# A nanobody against primosomal replication protein N

The binder covers a short helix of primosomal replication protein N from Betaproteobacteria, along with the strands on either side. Leucines line the helix, one flank offers a tyrosine, and the other mixes hydrophobic and acidic residues.

Target sequence: MLTGKLLELAALRYTPAGIPALNFRIVHHSQQVEAGSPRLVECEMPALALGQTALLLAGAKPGDALRLTGFLAAKSLKSRTPVLHVNEIEFLEGIDHGI

Starting nanobody: EVQLVESGGGLVQAGDSLRLSCTASGRIPSNATVAWFRQAPGKEREFVSVIWLRRGSTDYADSVRGRFSISADSAKNTVYLQMNSLKPEDTAVYYCAVFTFRSRGGGSDTGFDDHWGQGTQVTVSS

Co-folded model of the target and the binder:
Amino acid sequence: MLTGKLLELAALRYTPAGIPALNFRIVHHSQQVEAGSPRLVECEMPALALGQTALLLAGAKPGDALRLTGFLAAKSLKSRTPVLHVNEIEFLEGIDHGI
Amino acid sequence: EVQLVESGGGLVQAGDSLRLSCTASGRIPSNATVAWFRQAPGKEREFVSVIWLRRGSTDYADSVRGRFSISADSAKNTVYLQMNSLKPEDTAVYYCAVFTFRSRGGGSDTGFDDHWGQGTQVTVSS
């Protein structure tokens, strides 16, 4: 589970099977306790969403606050850069709560 | 709670046009994502088109791009799919779906909900 703000979105694309796919980046800020000491945390994480999650995220805007649940995987066989593969999303604030 | 009803399906010949409607029982949120999917017999449900109401933008699967057009009429709580130059391979049950954010959740959980219609049959004969 990772919370953060949407930093940038790539264009929505489709897999060969026709499944919507979206690459994006999220920036995380928090204060944590590590070995009994407070620590300010900031990091950026590249992420990938597929299917309905991708459709929903493609309508979001940079700066939207999100909580993401998923798993980490390497970007490619040749790159060890982690990418967050998103299973679930929650929009936290600044979102219209209509209906 | 949103309930969706699709209409406008039918039997047509290749090259004809149809307009599908998806009408919601309640107001569709201004930040909703609304999409059309279709399912042909023996195949998995596939994405057709999407409109993002917050952004005012649309997108389409490659197989329908240039032939289908999605639009919304917020005053009527209705989303339309205009289908032109229909082909036999467009034969399917067409479903509309609305993806909305939950209006409230306990603690920090504010995920989204999906709402689906029952579908409308489109049959394109050669």
């Amino acid at each position: 589970m990772l919370t953060g703000k949407l930093l940038e979105l790539a264009a929505l694309r489709y897999t060969p099977a026709g499944i919507p796919a979206l690459n994006f980046r999220i920036v995380h800020h928090s204060q944590q306790v590590e070995a009994g000491s407070p620590r300010l945390v900031e990091c950026e994480m590249p992420a990938l969403a597929l299917g309905q999650t991708a459709l929903l995220l493609a309508g979001a805007k940079p700066g939207d606050a999100l909580r993401l649940t998923g798993f980490l995987a390497a970007k490619s066989l040749k790159s060890r850069t982690p990418v967050l593969h998103v299973n679930e999303i929650e929009f936290l604030e600044g979102i219209d709560h209509g209906i | 709670e949103v309930q969706l009803v699709e209409s406008g399906g039918g039997l047509v010949q290749a090259g004809d046009s149809l307009r599908l409607s998806c009408t919601a029982s309640g107001r569709i949120p201004s930040n909703a994502t609304v999409a059309w999917f279709r399912q042909a017999p023996g195949k998995e449900r596939e994405f057709v088109s999407v409109i993002w109401l917050r952004r005012g933008s649309t997108d389409y699967a490659d197989s329908v791009r240039g032939r289908f057009s999605i639009s919304a009429d917020s005053a009527k709580n209705t989303v339309y799919l205009q289908m032109n130059s229909l082909k036999p391979e467009d034969t399917a049950v067409y479903y509309c779906a609305v993806f909305t954010f939950r209006s409230r959740g306990g603690g920090s959980d504010t995920g989204f909900d999906d709402h689906w219609g029952q579908g409308t049959q489109v049959t394109v004969s050669s």

All structures and binding effects here are computed estimates, and none has been tested experimentally. Numbering runs sequentially along each chain, without an antibody scheme. Swaps are always in the binder.

At the start, binder T33, F47, V50 and W52 surround target L55, while binder D59 hydrogen-bonds to target Y14. CDR3 reaches from target Q52 and L56 to the strand carrying I89 and F91. This design is the first lead.

## CDR3 between helix and strand

The first design combines P29->S, S57->T and F112->Y. Only F112 has steady contacts, with target L56 and I89. Predicted affinity is about the same, so the lead stays. Y112 keeps L56 and trades I89 for a hydrogen bond to Q52, perhaps an even exchange. The other two positions remain out of contact.

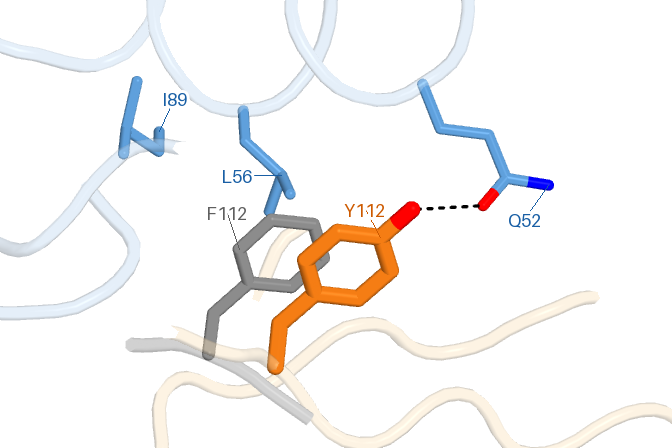
F112->Y beside target Q52, L56 and I89, with the old side chain gray, the new one orange and the target blue. Only one of the repeated predictions is pictured each time, with dashes for its possible hydrogen bonds; the text counts only contacts that most of the models share.

Next come R27->G, T110->I and F112->H. R27 has no steady partner, T110 hydrogen-bonds to the backbone of target F91, and F112 lies against L56 and I89. Modeling suggests essentially unchanged binding, and the swaps are dropped. I110 rests on target E88 and H112 keeps L56, so the lost contacts may be dispensable or offset in this pose.

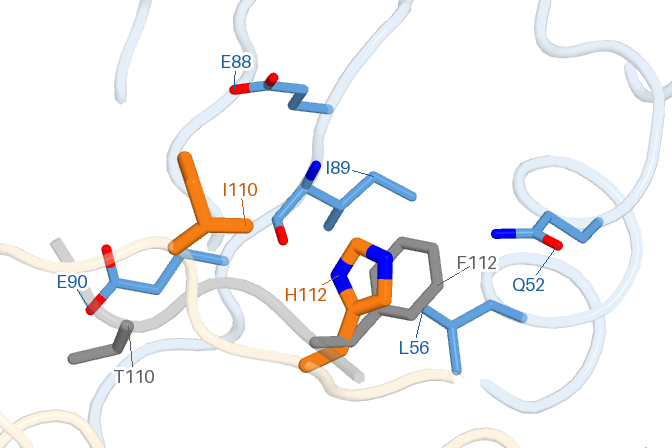
T110->I and F112->H near target L56, E88 and I89, with the old binder laid onto the new pose.

F101->R, D109->P and T110->R arrive together. F101 touches target L56, F91 and I95, D109 sits near the like-charged E90, and T110 bonds to the F91 backbone. Given these swaps, the binder is predicted to bind far better, and this becomes the current lead. R101 keeps F91 and takes over the salt bridge to target D64 from binder R54. P109 grazes E88, and R110 forms a backbone-to-backbone hydrogen bond with I89. Less repulsion and a new backbone pairing could both help, but no swap is isolated.

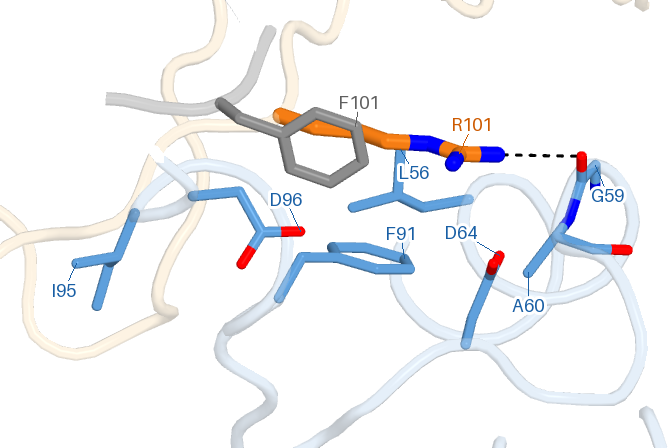
F101->R among target L56, D64, F91 and I95.

## The target's I89 strand and Y14

P109->E and G111->N replace a proline that grazes target E88 and a glycine whose backbone bonds to that of I89. On a quick pass, the pair seems to hurt predicted binding. E109 finds no steady partner, and N111 leans on E90 without the backbone bond. Losing that bond, or returning an acid to an acidic surface, may be the cost.

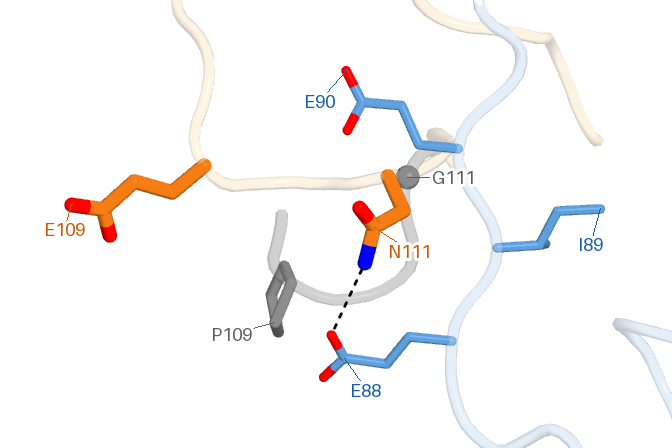
P109->E and G111->N beside target E88, I89 and E90.

Another design carries D59->M, R104->N and D114->Q. D59 touches and hydrogen-bonds to target Y14, R104 has no steady contact, and D114 brushes Q52. The prediction flags this design as probably far looser than the current lead. The model cannot place this binder reliably, so there are no contacts to read. D59 has the most to lose, though the three effects cannot be separated.

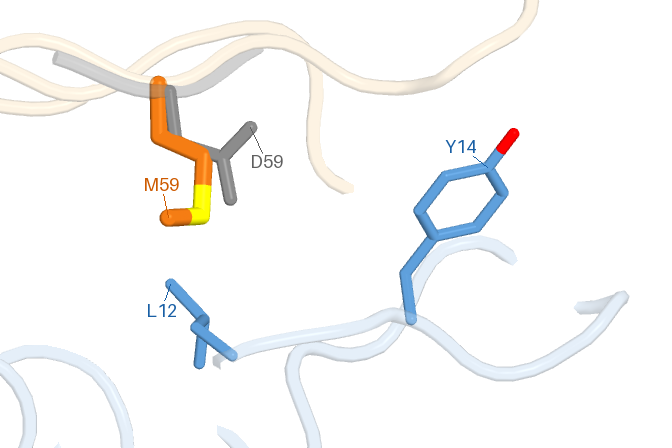
D59->M with target L12 and Y14.

R110->L, G111->S and D114->N alter both residues that pair with the target I89 backbone, plus the light contact with Q52. Predicted affinity worsens. L110 only skims E90 and F91, S111 has no steady contact, and N114 still brushes Q52. Both backbone bonds are gone, which is the likeliest cause.

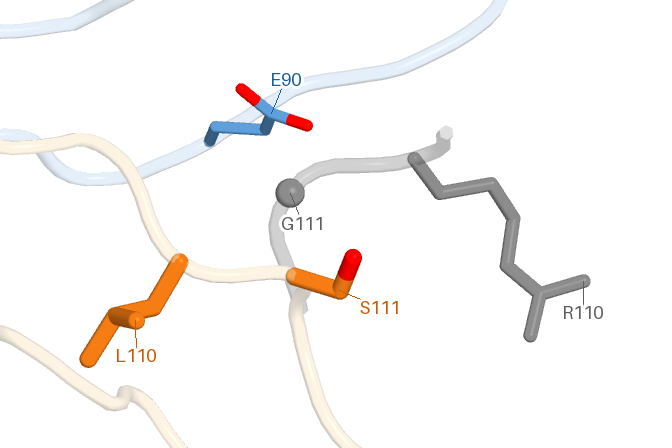
R110->L and G111->S near target E90, with the old binder laid onto the new pose.

In S103->Q, P109->R and G111->L, the serine has no steady partner, the proline grazes target E88, and the glycine bonds to I89. The calculation suggests poorer binding. Neither Q103 nor R109 makes a steady contact, while L111 lies against I89 and E90 without the backbone bond. Glycine may allow a close approach that side chains obstruct.

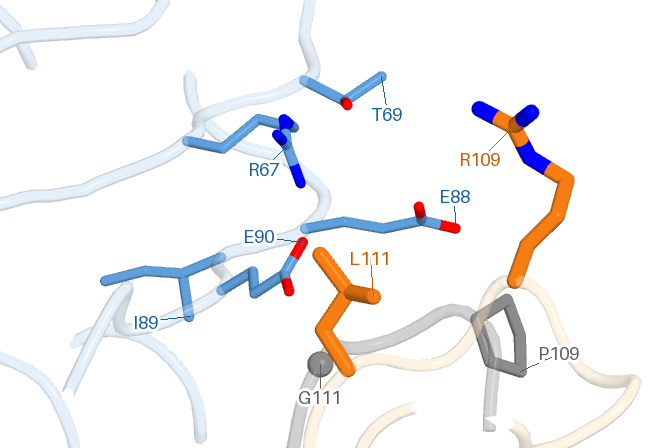
P109->R and G111->L near target E88, I89 and E90.

P109->L alone changes the residue at the edge of target E88. With it, the binder is expected to bind about the same, and proline stays. L109 grazes E88 too, and binder N31 gains a hydrogen bond to target D96. The proline ring itself appears unnecessary.

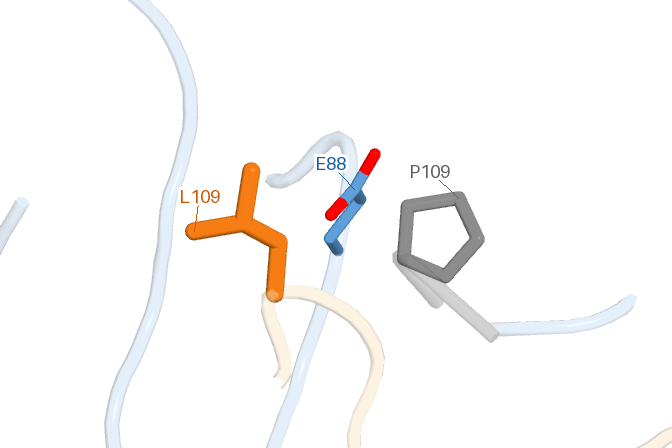
P109->L beside target E88.

## Around target Q52 and the C-terminal tail

F99->I, R101->W and G111->N change a contact with target Q52, the residue spanning D64 and F91, and the glycine bonded to I89. Together they seem to hurt modeled binding. The pose shifts: I99 meets L56, W101 keeps only F91, N111 brushes Q52, and binder R54 reclaims D64. Losing the R101 salt bridge and the G111 backbone bond may both matter.

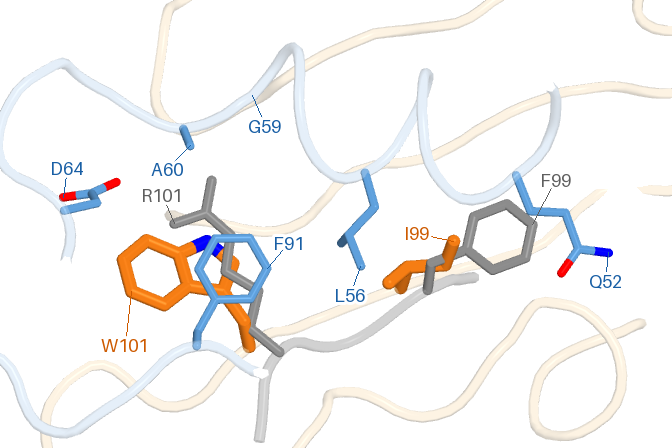
F99->I and R101->W near target Q52, L56, D64 and F91.

N31->H and D114->E replace a residue with no steady contact and one that brushes target Q52. This design is predicted to be tighter and becomes the current lead. H31 grazes target D96, E114 still only brushes Q52, and binder R54 regains contact with K61. These small changes do not clearly explain the gain.

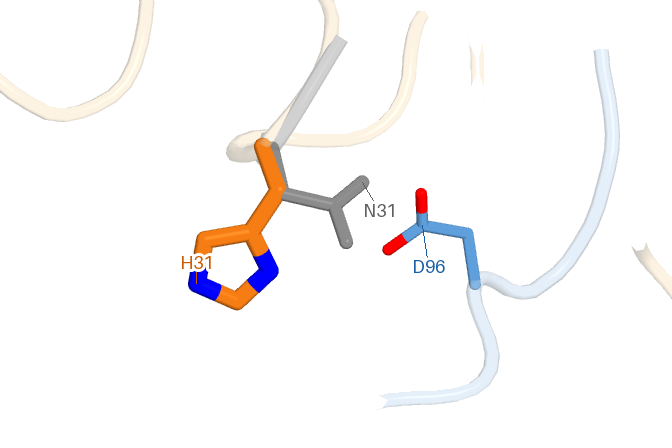
N31->H beside target D96.

F99->Y and S103->N follow, where F99 rests on target Q52 and S103 has no steady partner. Predicted affinity falls sharply. Y99 touches Q52 and L56, while binder N103, R27 and H31 engage the target's tail. However, R110 loses its bond to I89, R55 loses one to A58, and F112 leaves T53. The added hydroxyl may crowd the helix, with tail contacts a poor substitute.

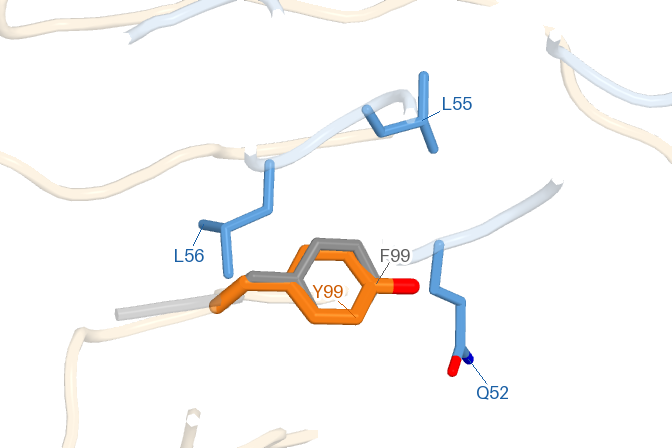
F99->Y against target Q52, L55 and L56.

F99->Y is then paired with F112->N. F99 contacts target Q52, and F112 now spans Q52, T53, L56 and I89. Modeling suggests much poorer binding. No dependable pose emerges. A small polar residue at 112 plausibly leaves a hydrophobic patch uncovered, though tyrosine at 99 may contribute.

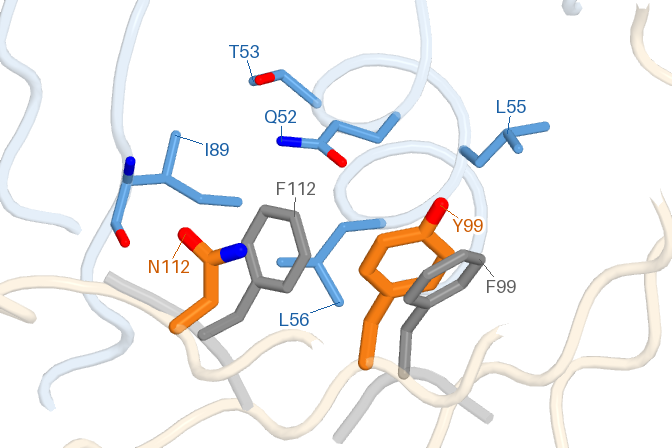
F99->Y and F112->N near target Q52, T53, L56 and I89.

F99->L alone replaces the ring resting on target Q52. Given leucine, the binder is predicted to bind better, and this becomes the current lead. L99 touches Q52 and L56, framework F37 reaches Q52 and L55, and E114 hydrogen-bonds to Q52, though R54 leaves K61. Since tyrosine also reached L56, the benefit probably comes from a smaller side chain letting its neighbors close in.

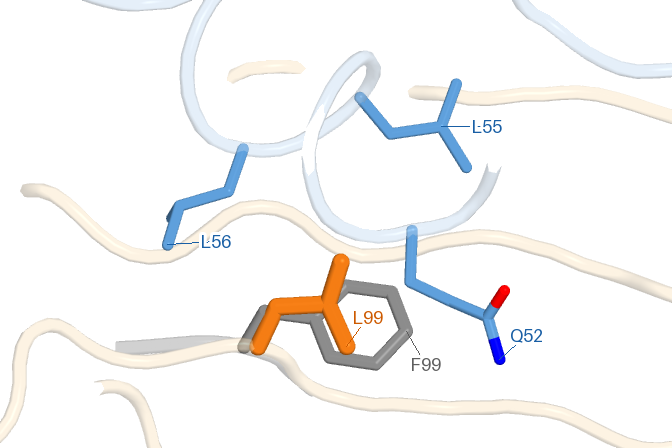
F99->L against target Q52, L55 and L56.

R102->F changes a residue lightly touching target E88, E90, F91 and I95. The swap seems to hurt predicted binding. F102 only skims F91. Arginine probably complements the nearby glutamates even without a steady salt bridge.

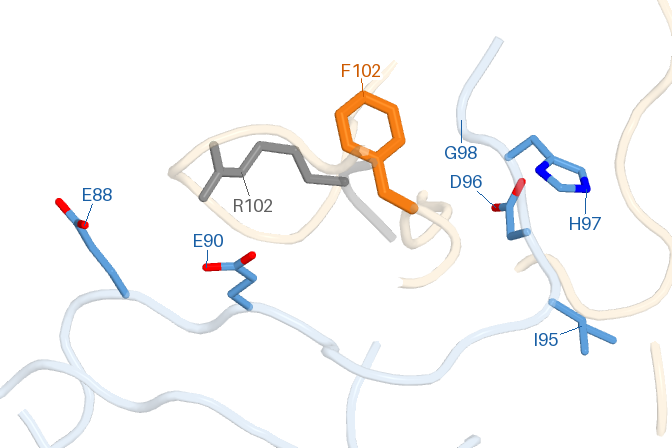
R102->F near target E88, E90, I95 and D96.

## The helix face and its flanks

T33->V, S103->P and F112->Y come next. T33 lies against target L55 and L56, S103 grazes I95, and F112 covers Q52, T53, L56 and I89. The design is expected to be looser than the current lead. V33 keeps both leucines and P103 skims E90, but Y112 loses T53, E114 leaves Q52, and F37 leaves L55. The fit around the helix appears disturbed.

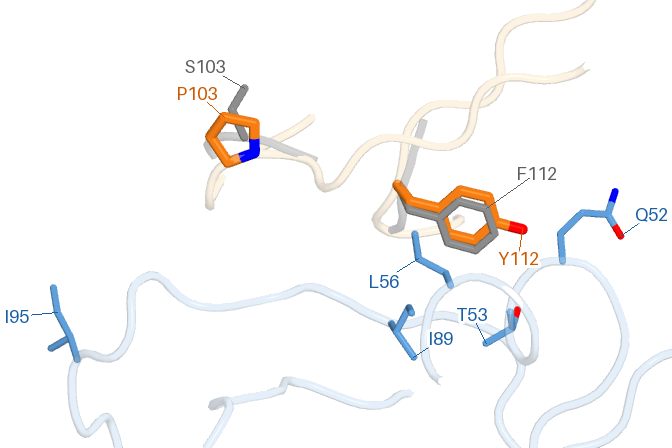
S103->P and F112->Y near target Q52, T53, L56, I89 and I95.

H31->G, D59->Y and S103->R replace a residue now without steady contact, the hydrogen-bond partner of target Y14, and one grazing I95. Computed affinity drops steeply. Y59 turns to target L12 and bonds to its backbone. Binder D62 picks up Y14, but F47 loses it and T33 loses L56. The bulky ring may displace this side of the interface.

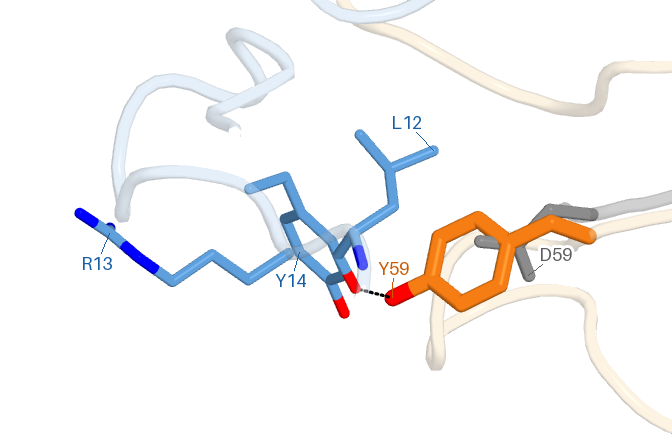
D59->Y beside target L12, R13 and Y14.

D59->M by itself removes the carboxylate bonded to target Y14. The model suggests far poorer binding. M59 touches L12 instead. This isolates the position: a hydrophobic contact apparently cannot replace aspartate's bond to the tyrosine, consistent with both earlier designs that changed D59.

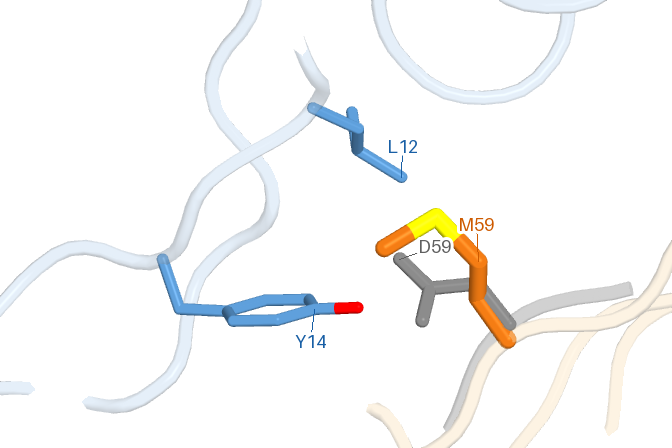
D59->M beside target L12 and Y14.

F112->K replaces the ring covering target Q52, T53, L56 and I89. With lysine, the binder is predicted to bind far worse. K112 has no steady contact, and the R110 bond to I89 and E114 bond to Q52 disappear, although R101 gains a salt bridge to target E93. A charged chain probably suits this hydrophobic patch poorly and fails to anchor the loop.

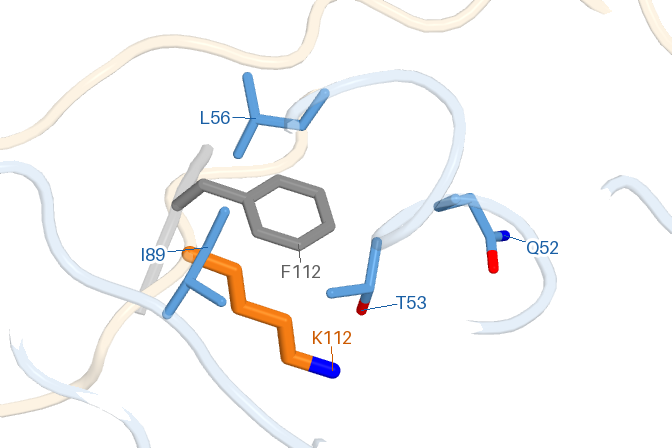
F112->K near target Q52, T53, L56 and I89.

T33->V and F112->Y are tried with S103 intact, again altering contacts with target L55 and L56 and with the Q52, T53, L56 and I89 patch. The pair seems to hurt predicted binding. V33 keeps its contacts and L99 gains L55, but Y112 loses T53 and I89, and F37 leaves L55. Tyrosine was tolerated in the starting design, so either the fit has become less forgiving or valine carries the cost.

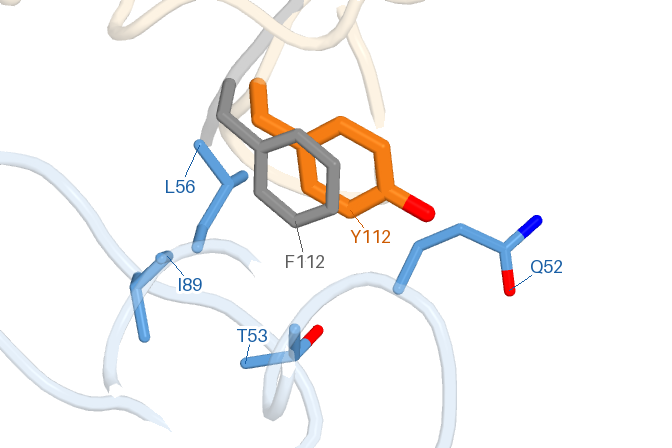
F112->Y near target Q52, T53, L56 and I89.

## What the target wants

The best design carries N31->H, F99->L, F101->R, D109->P, T110->R and D114->E. It is predicted to bind far better than the start, with a confidently modeled interface.

Final nanobody: EVQLVESGGGLVQAGDSLRLSCTASGRIPSHATVAWFRQAPGKEREFVSVIWLRRGSTDYADSVRGRFSISADSAKNTVYLQMNSLKPEDTAVYYCAVLTRRSRGGGSPRGFDEHWGQGTQVTVSS

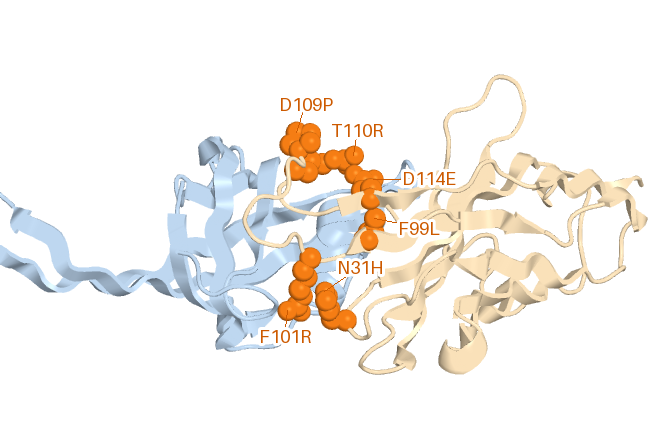
The final complex, with the target pale blue, the binder pale orange and side chains that differ from the start as orange spheres.

The predictions favor a close, largely hydrophobic cover for the helix. Binder T33, F37, F47, V50 and W52 surround target L55, while L99 and F112 cover Q52 and L56, with E114 and W116 also meeting Q52. Leucine is preferred to an aromatic ring at 99, and phenylalanine is the safest choice at 112.

On one flank, they favor aspartate at binder 59 for target Y14. On the other, they favor arginine at 102 near the glutamates. Arginine at 101 for target D64, and backbone pairing with I89 through R110 and G111, also accompany the best predictions, though these were only tested in combination. Binder 109 accepts proline or leucine.

The models argue against methionine or tyrosine at 59, lysine at 112 and phenylalanine at 102. With less certainty, they also argue against tyrosine at 99, asparagine at 112, an acid at 109 and any side chain at 111.